# Tuning a minibinder against a GAF domain-containing protein

Target, a GAF domain-containing protein: MHAQVMAEEIMAAHPELLSITFHGVPPGLDNVYTMFAGSYLDRIGNPDDPDDIDVITKGITIVDPRWHRTKDSVKKFVMMLPLRDAQGENVGLLVIAYKLPSPVAKSEVEFFAVSSALRDQIAKRIASYADLFKPAAQFKAEK

Starting design, a 65-residue minibinder: PTEEERLRAFAERVVDRMEAESEDPMNLILEMVRLEVPESEQHRAFRLVVEVISARRRAARAAAQ

Co-folded model of the target and the binder:
């Protein structure tokens, strides 16, 4: 699937990332909010949580610095951003987690800036939301 | 078997294949739903697949404690 190929390419190109995941309602399957692609293969198909759905439906961004969470064995910084298409329309949720400590210390504002830039680069590759769900063989055959 | 029972059995088969080996789990789910389920039933079938996934992962987490 195009979205899964994209997620794998992004993870390979960005070693600072702990994870990247794509969430939304698959086309024609209204009201089924799910993780449909990403670097956590064992979580794909999980129903989305309320904060995931808030980003999707309200178009808000959530900054989640998880360095203070006592139950997490791995420190990380989490950004939950509206996934956008090439027209700038909100189509879903993009979750980006960063490994901590980072090689260069970053503030919350700096994480927001780099994550927004990455989300916008991804958006340029999304002609439409439906294209994310096309079989990977069709996508690879393009070039 | 009722429609619900037939679709749930289908959803169990989908999740069995997904768990056995899938590099792209959502692609497998969508492909099986599109190819094996009449269009009028596909939304319900997909919803049942997601429900089966959720139930199995909850059970596996509980068993690991």
């Amino acid at each position: 699937m195009h979205a899964q190929v994209m997620a794998e390419e992004i993870m390979a190109a960005h070693p600072e990332l702990l994870s990247i995941t794509f969430h939304g309602v698959p086309p024609g399957l209204d009201n089924v909010y799910t993780m449909f692609a990403g670097s956590y293969l064992d979580r794909i198909g999980n129903p989305d949580d309320p904060d995931d759905i808030d980003v999707i439906t309200k178009g808000i961004t959530i900054v989640d610095p998880r360095w203070h969470r006592t139950k997490d064995s791995v420190k990380k910084f989490v950004m939950m951003l509206p996934l956008r298409d090439a027209q700038g329309e909100n189509v879903g949720l993009l979750v980006i987690a960063y490994k901590l400590p980072s090689p260069v210390a970053k503030s919350e504002v700096e994480f927001f800036a780099v994550s927004s830039a990455l989300r916008d680069q991804i958006a340029k590759r999304i002609a439409s939301y439906a294209d994310l769900f096309k079989p990977a063989a069709q996508f690879k055959a393009e070039k | 078997p009722t429609e619900e029972e037939r679709l749930r059995a289908f959803a169990e088969r989908v999740v069995d294949r997904m768990e056995a080996e899938s590099e792209d789990p959502m692609n497998l789910i969508l492909e099986m739903v599109r190819l094996e389920v009449p269009e009028s039933e596909q939304h319900r079938a997909f919803r049942l697949v997601v429900e089966v996934i959720s139930a199995r992962r909850r059970a596996a987490r509980a068993a690991a404690q």

The site is mostly loop, arranged around a short target strand running from Thr34 to Phe36. Before the strand comes a loop carrying Pro26, Leu29, Asp30 and Val32, and after it comes the stretch from Asp42 to Pro47. The target's Met1 lies nearby. The binder meets this surface mainly with its second and third helices.

Every structure and outcome here is computed, and none is measured. Each variant makes one or more swaps in the working design, the best binder so far.

## 1. Ser40 and Val50

Problem: With glycine in place of Ser40 and glutamine in place of Val50, where does the variant land relative to the starting design?

Solution: Above it in predicted binding, so both swaps enter the working design. In helix 3, Val50 rests against target Val32, whereas Gln50 hydrogen-bonds to the target's Thr34 and Tyr33 backbone and touches Pro47. Binder Leu30 and Arg34 also gain contacts, while a few others fade. Position 40 has no lasting contact either way, so glutamine is the likelier contributor, though neither swap is tested alone.

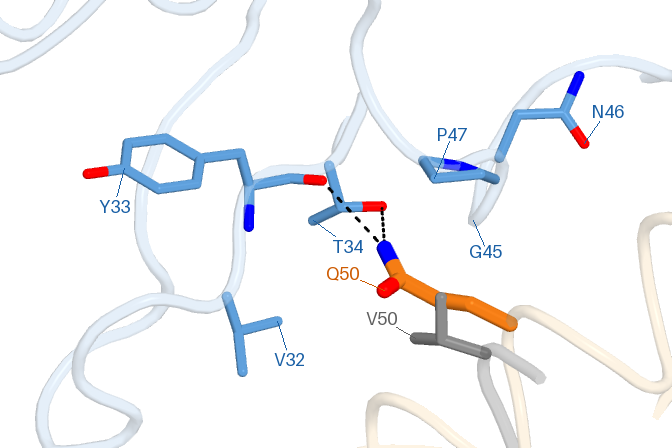
Glutamine (orange) in place of Val50 (gray), with target residues including Val32, Tyr33, Thr34 and Pro47 in blue. Each close-up shows one of several predicted models, with close polar atoms joined by dashes; a bond that most other predictions lack is treated as absent in the text.

## 2. Arg34

Problem: What does proline in place of Arg34 do to the strength of the complex?

Solution: It is predicted to weaken it greatly. Arg34 hydrogen-bonds to the backbone of target Pro27, and the variant has no reliable placement on the target. Proline cannot donate that bond and probably distorts helix 2 as well.

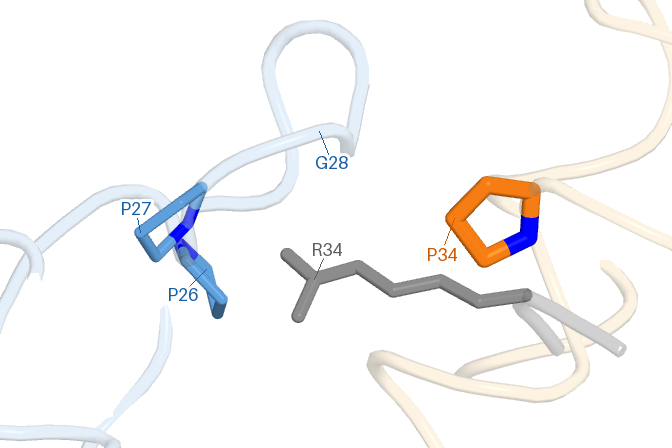
Proline in place of Arg34, beside target Pro26, Pro27 and Gly28.

## 3. Met26

Problem: Is binding lower or higher with phenylalanine in place of Met26?

Solution: Much lower, as modelled. From helix 2, Met26 nestles against target Met1, Phe36 and Ile44. The ring keeps these partners and reaches others, including target Pro26 and Phe133, but binder Leu30 loses its hold on Pro26. The rigid ring may crowd its neighbours, so touching more need not mean fitting better.

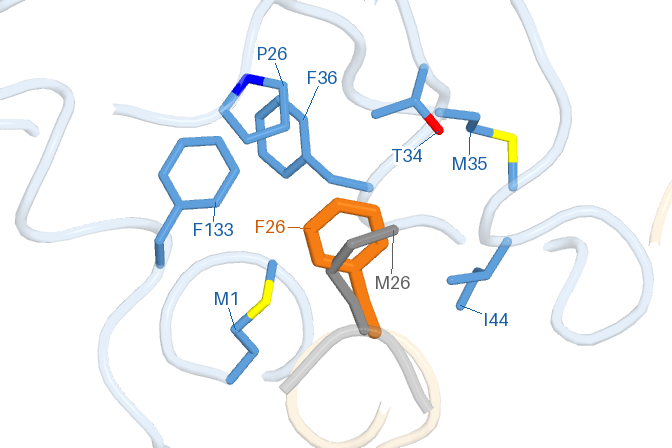
Phenylalanine in place of Met26, with target Met1, Pro26, Phe36, Ile44 and Phe133.

## 4. Asp24

Problem: Does leucine in place of Asp24 leave binding unchanged?

Solution: No, predicted binding goes down. Asp24, in the loop before helix 2, hydrogen-bonds to the backbone of target Met1. Leucine's side chain cannot do this and only grazes target Leu41. New packing by binder Met26 and Asn27 apparently fails to compensate.

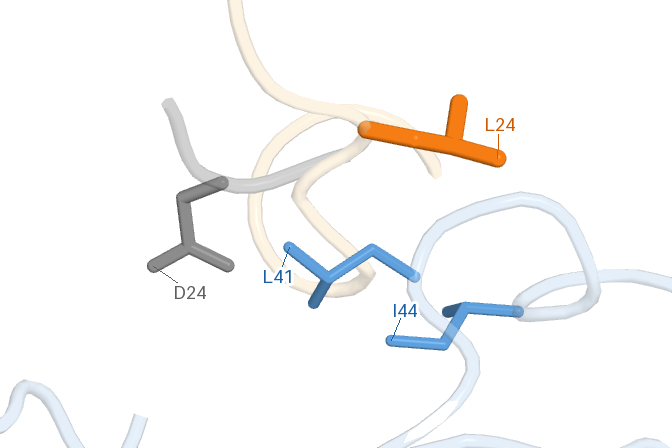
Leucine in place of Asp24 near target Leu41 and Ile44, with the old binder laid onto the new pose.

## 5. Leu30

Problem: What does alanine in place of Leu30 do to affinity for the target?

Solution: It sharply lowers the expected affinity. Leu30 reaches from helix 2 to target Pro26 and Phe133, and with alanine no dependable binding mode emerges. A methyl group is probably too short to bridge these nonpolar surfaces.

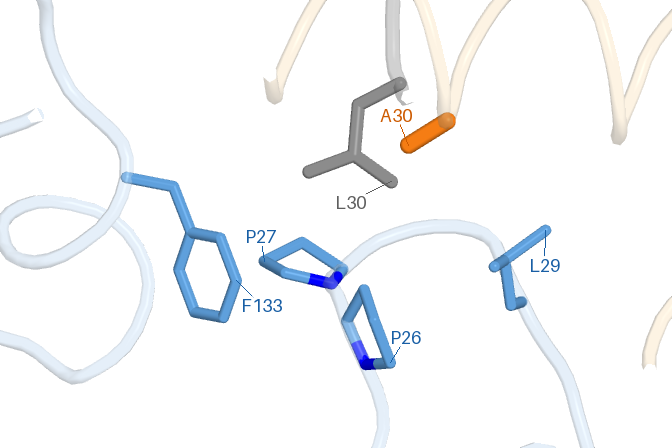
Alanine in place of Leu30, with target Pro26, Pro27, Leu29 and Phe133.

## 6. Met26

Problem: Where does proline in place of Met26 land relative to the working design?

Solution: Far below it in computed binding. Methionine's packing against target Met1, Phe36 and Ile44 gives way to an uncertain arrangement. Proline may fill this patch poorly or, directly after binder Pro25, reshape the start of helix 2.

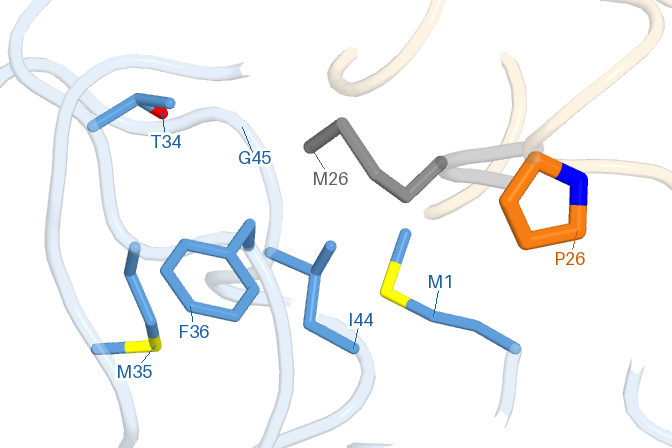
Proline in place of Met26, with target Met1, Phe36 and Ile44.

## 7. Met26 and His43

Problem: What do proline in place of Met26 and leucine in place of His43 do to the strength of the complex?

Solution: They weaken the modelled complex severely. Met26 covers the patch around target Phe36, and His43, in helix 3, leans on target Leu29, but the variant cannot be placed with confidence. Proline alone already does this, so leucine's effect is unknown.

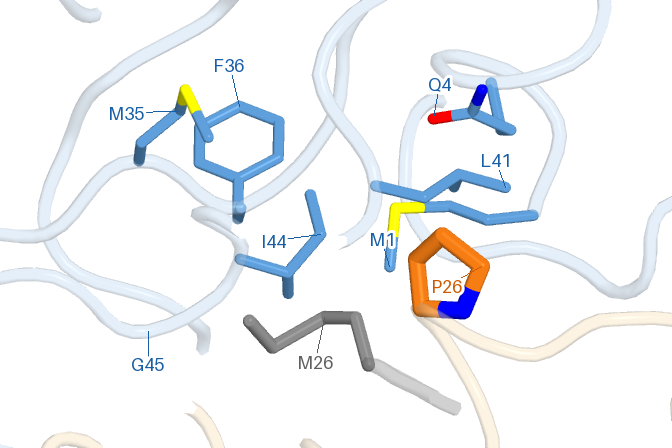
Proline in place of Met26, with target Met1, Gln4, Phe36, Leu41 and Ile44.

## 8. Gln50

Problem: Is binding lower or higher with glutamate in place of Gln50?

Solution: Far lower in the prediction, with no trustworthy pose. Glutamine's amide can both donate and accept hydrogen bonds at target Tyr33 and Thr34. Glutamate has nearly the same shape but only accepts, and it probably pays a price for burying its charge.

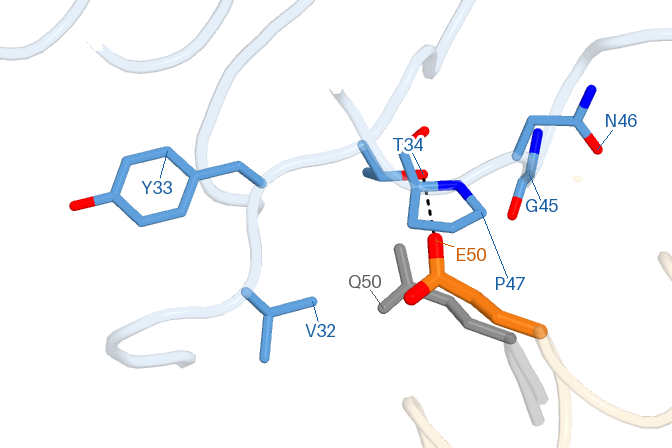
Glutamate in place of Gln50, with target Tyr33, Thr34, Gly45 and Pro47.

## 9. Phe46

Problem: Does leucine in place of Phe46 leave binding unchanged?

Solution: No, computed binding falls steeply. Phe46, in helix 3, lies against target Leu29, Val32 and Thr34, while the leucine variant finds no convincing fit. Being hydrophobic seems insufficient here, and the broad, flat ring probably matters.

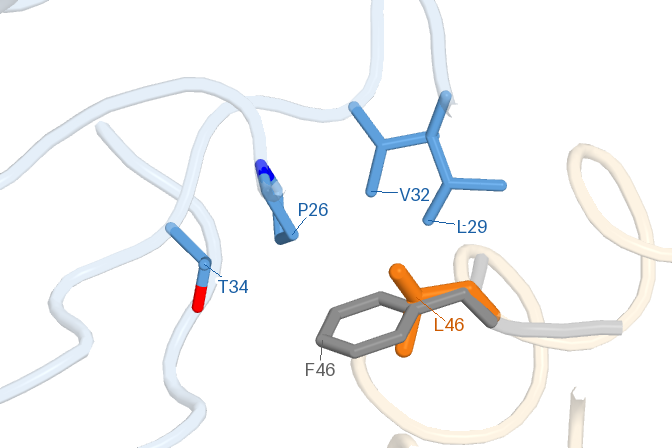
Leucine in place of Phe46, with target Pro26, Leu29, Val32 and Thr34.

## 10. Met26

Problem: How does valine in place of Met26 affect affinity?

Solution: It raises predicted affinity, and Val26 joins the working design. Valine keeps target Met1 and Phe36 and trades Ile44 for Phe133. Binder Asn27 gains a hydrogen bond to the Phe133 backbone and binder Leu30 reaches target Leu29, although binder His43 and Ile53 lose some packing. A compact side chain may let helix 2 settle more comfortably.

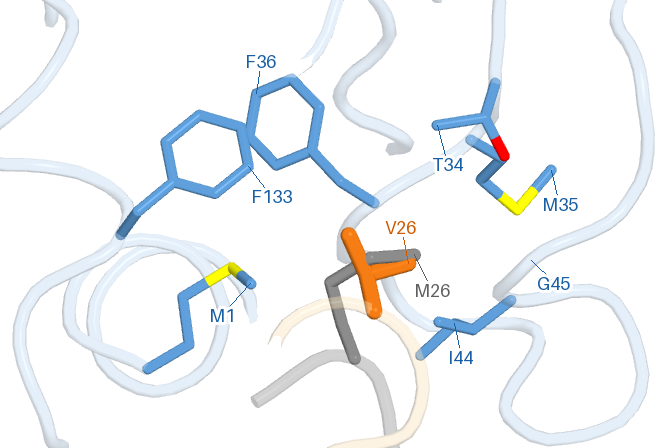
Valine in place of Met26, with target Met1, Phe36, Ile44 and Phe133.

## 11. Arg57

Problem: Where does threonine in place of Arg57 land relative to the working design?

Solution: Far below it in modelled binding. From helix 3, Arg57 hydrogen-bonds to the target backbone at Asp42, Arg43 and Ile44, and also to Asn46. Threonine makes no sustained contact, presumably because it lacks arginine's reach and its fan of hydrogen-bond donors.

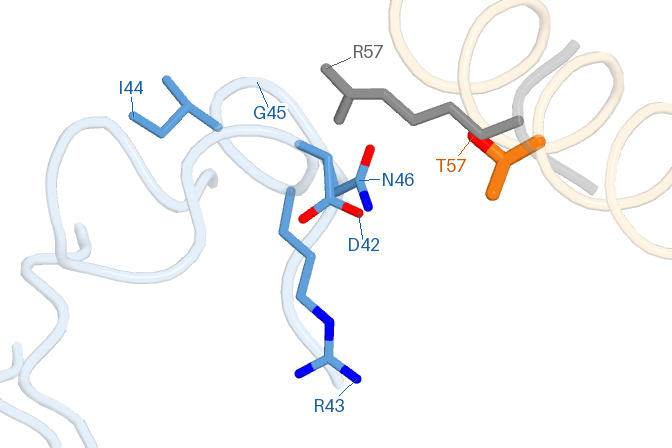
Threonine in place of Arg57, with target residues Asp42 through Asn46.

## 12. Arg47 and Gln50

Problem: What do lysine in place of Arg47 and alanine in place of Gln50 do to the strength of the complex?

Solution: They are expected to weaken it greatly, and the binder's position becomes uncertain. In helix 3, Arg47 bonds to the backbone of target Asn31, and Gln50 to target Tyr33 and Thr34. Lysine keeps the charge but changes the geometry, while alanine removes the amide. Either swap, or both, could be responsible.

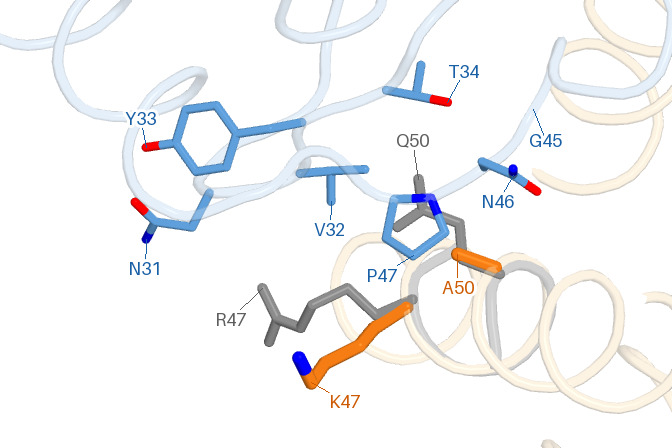
Alanine in place of Gln50 and lysine in place of Arg47, laid onto the earlier design's pose, with target Asn31, Tyr33, Thr34 and Pro47.

## 13. His43

Problem: Is binding lower or higher with serine in place of His43?

Solution: Higher, as predicted, and the working design takes on Ser43. Histidine by now only brushes target Leu29, Asp30 and Val32, whereas serine hydrogen-bonds to both the backbone and side chain of Asp30. Binder Arg47 and Gln50 also gain bonds to the target backbone, at Asp30 and Gly45 respectively. The small side chain probably lets helix 3 approach more closely.

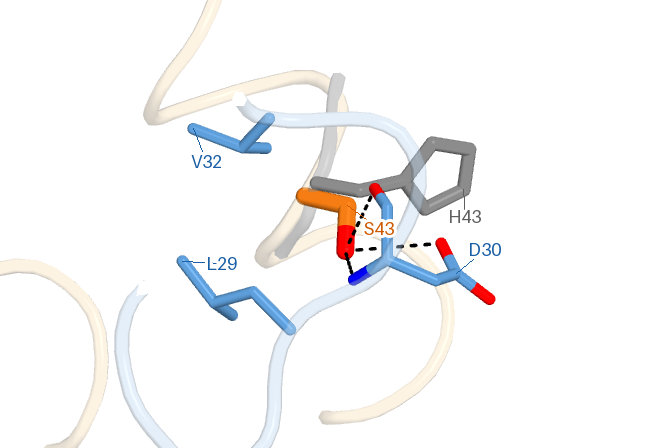
Serine in place of His43, with target Leu29, Asp30 and Val32.

## 14. Ser43

Problem: Does tyrosine in place of Ser43 leave binding unchanged?

Solution: No, modelled binding goes down. Tyrosine merely skims the target loop, and the bonds from binder Ser43 and Arg47 to target Asp30 disappear. It too has a hydroxyl, but the ring likely holds it too far out.

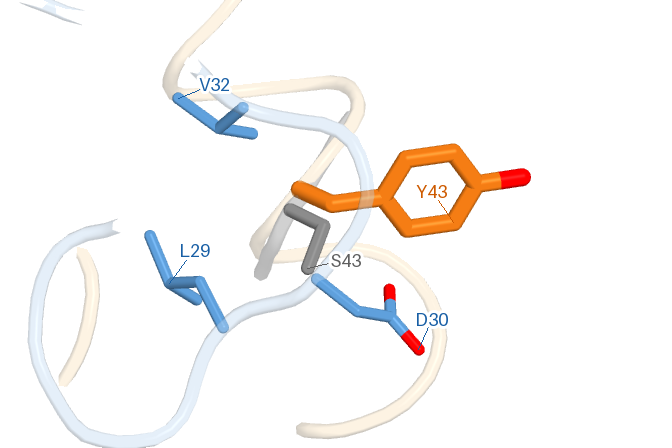
Tyrosine in place of Ser43, with target Leu29, Asp30 and Val32.

## 15. Glu23 and Val26

Problem: What do arginine in place of Glu23 and methionine in place of Val26 do to affinity?

Solution: They leave predicted affinity about the same, and neither is kept. Loop position 23 has no regular target partner with either residue. Methionine regains target Ile44 and binder Asn27 picks up contacts, but bonds to the target's Asp30 side chain and Gly45 backbone vanish. These changes may cancel, though the pairing obscures methionine's own effect.

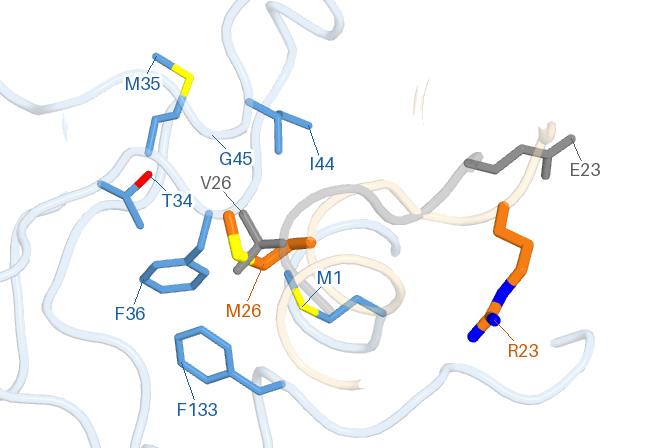
Methionine in place of Val26 and arginine in place of Glu23, with target Met1, Phe36, Ile44 and Phe133.

## 16. Asp24 and Arg57

Problem: With glutamate in place of Asp24 and phenylalanine in place of Arg57, where does the variant land relative to the working design?

Solution: Below it in computed binding. Glu24 keeps the bond to target Met1 and adds one to the backbone of target Ala136. Phe57, however, stays clear of the loop that arginine grips. Losing arginine's bonds is the likelier cause, given the threonine variant, but the swaps are not separated.

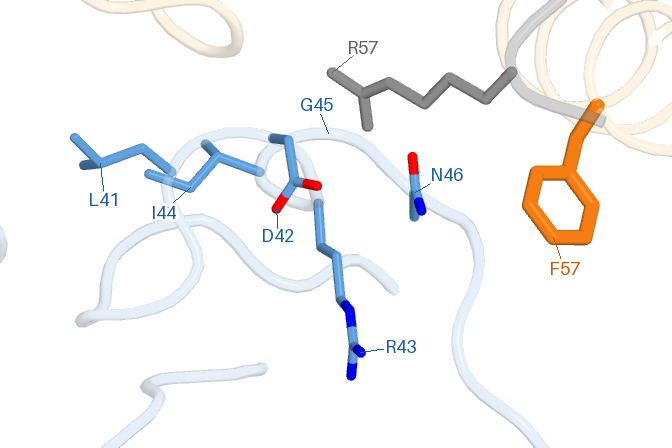
Phenylalanine in place of Arg57, with target residues Leu41 through Asn46.

## The resulting design

Variant 13 is the best overall, carrying Val26, Gly40, Ser43 and Gln50. It is predicted to bind far better than the starting design, and its interface is modelled with confidence.

Final sequence: PTEEERLRAFAERVVDRMEAESEDPVNLILEMVRLEVPEGEQSRAFRLVQEVISARRRAARAAAQ

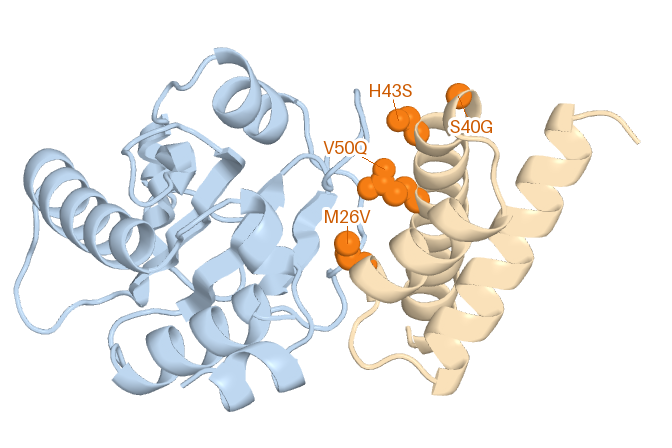
The final complex, with the target pale blue, the binder pale orange and side chains that differ from the start as orange spheres.

## What this target wants

The predictions favor hydrogen bonds to the target's exposed backbone. On binder helix 3, that means a small hydroxyl at 43 for target Asp30, a neutral amide at 50 for target Tyr33, Thr34 and Gly45, and arginine at 57 for the target loop from Asp42 to Asn46. Binder Asp24, Arg34 and Arg47 add further bonds to the backbone.

They also favor carefully sized hydrophobic residues on the binder: compact valine at 26, where methionine is workable, leucine at 30 and phenylalanine at 46. They argue against bulky rings at 26 or 43, proline at 26 or 34, a negative charge at 50, leucine at 24, and shorter side chains at 30, 46 or 57.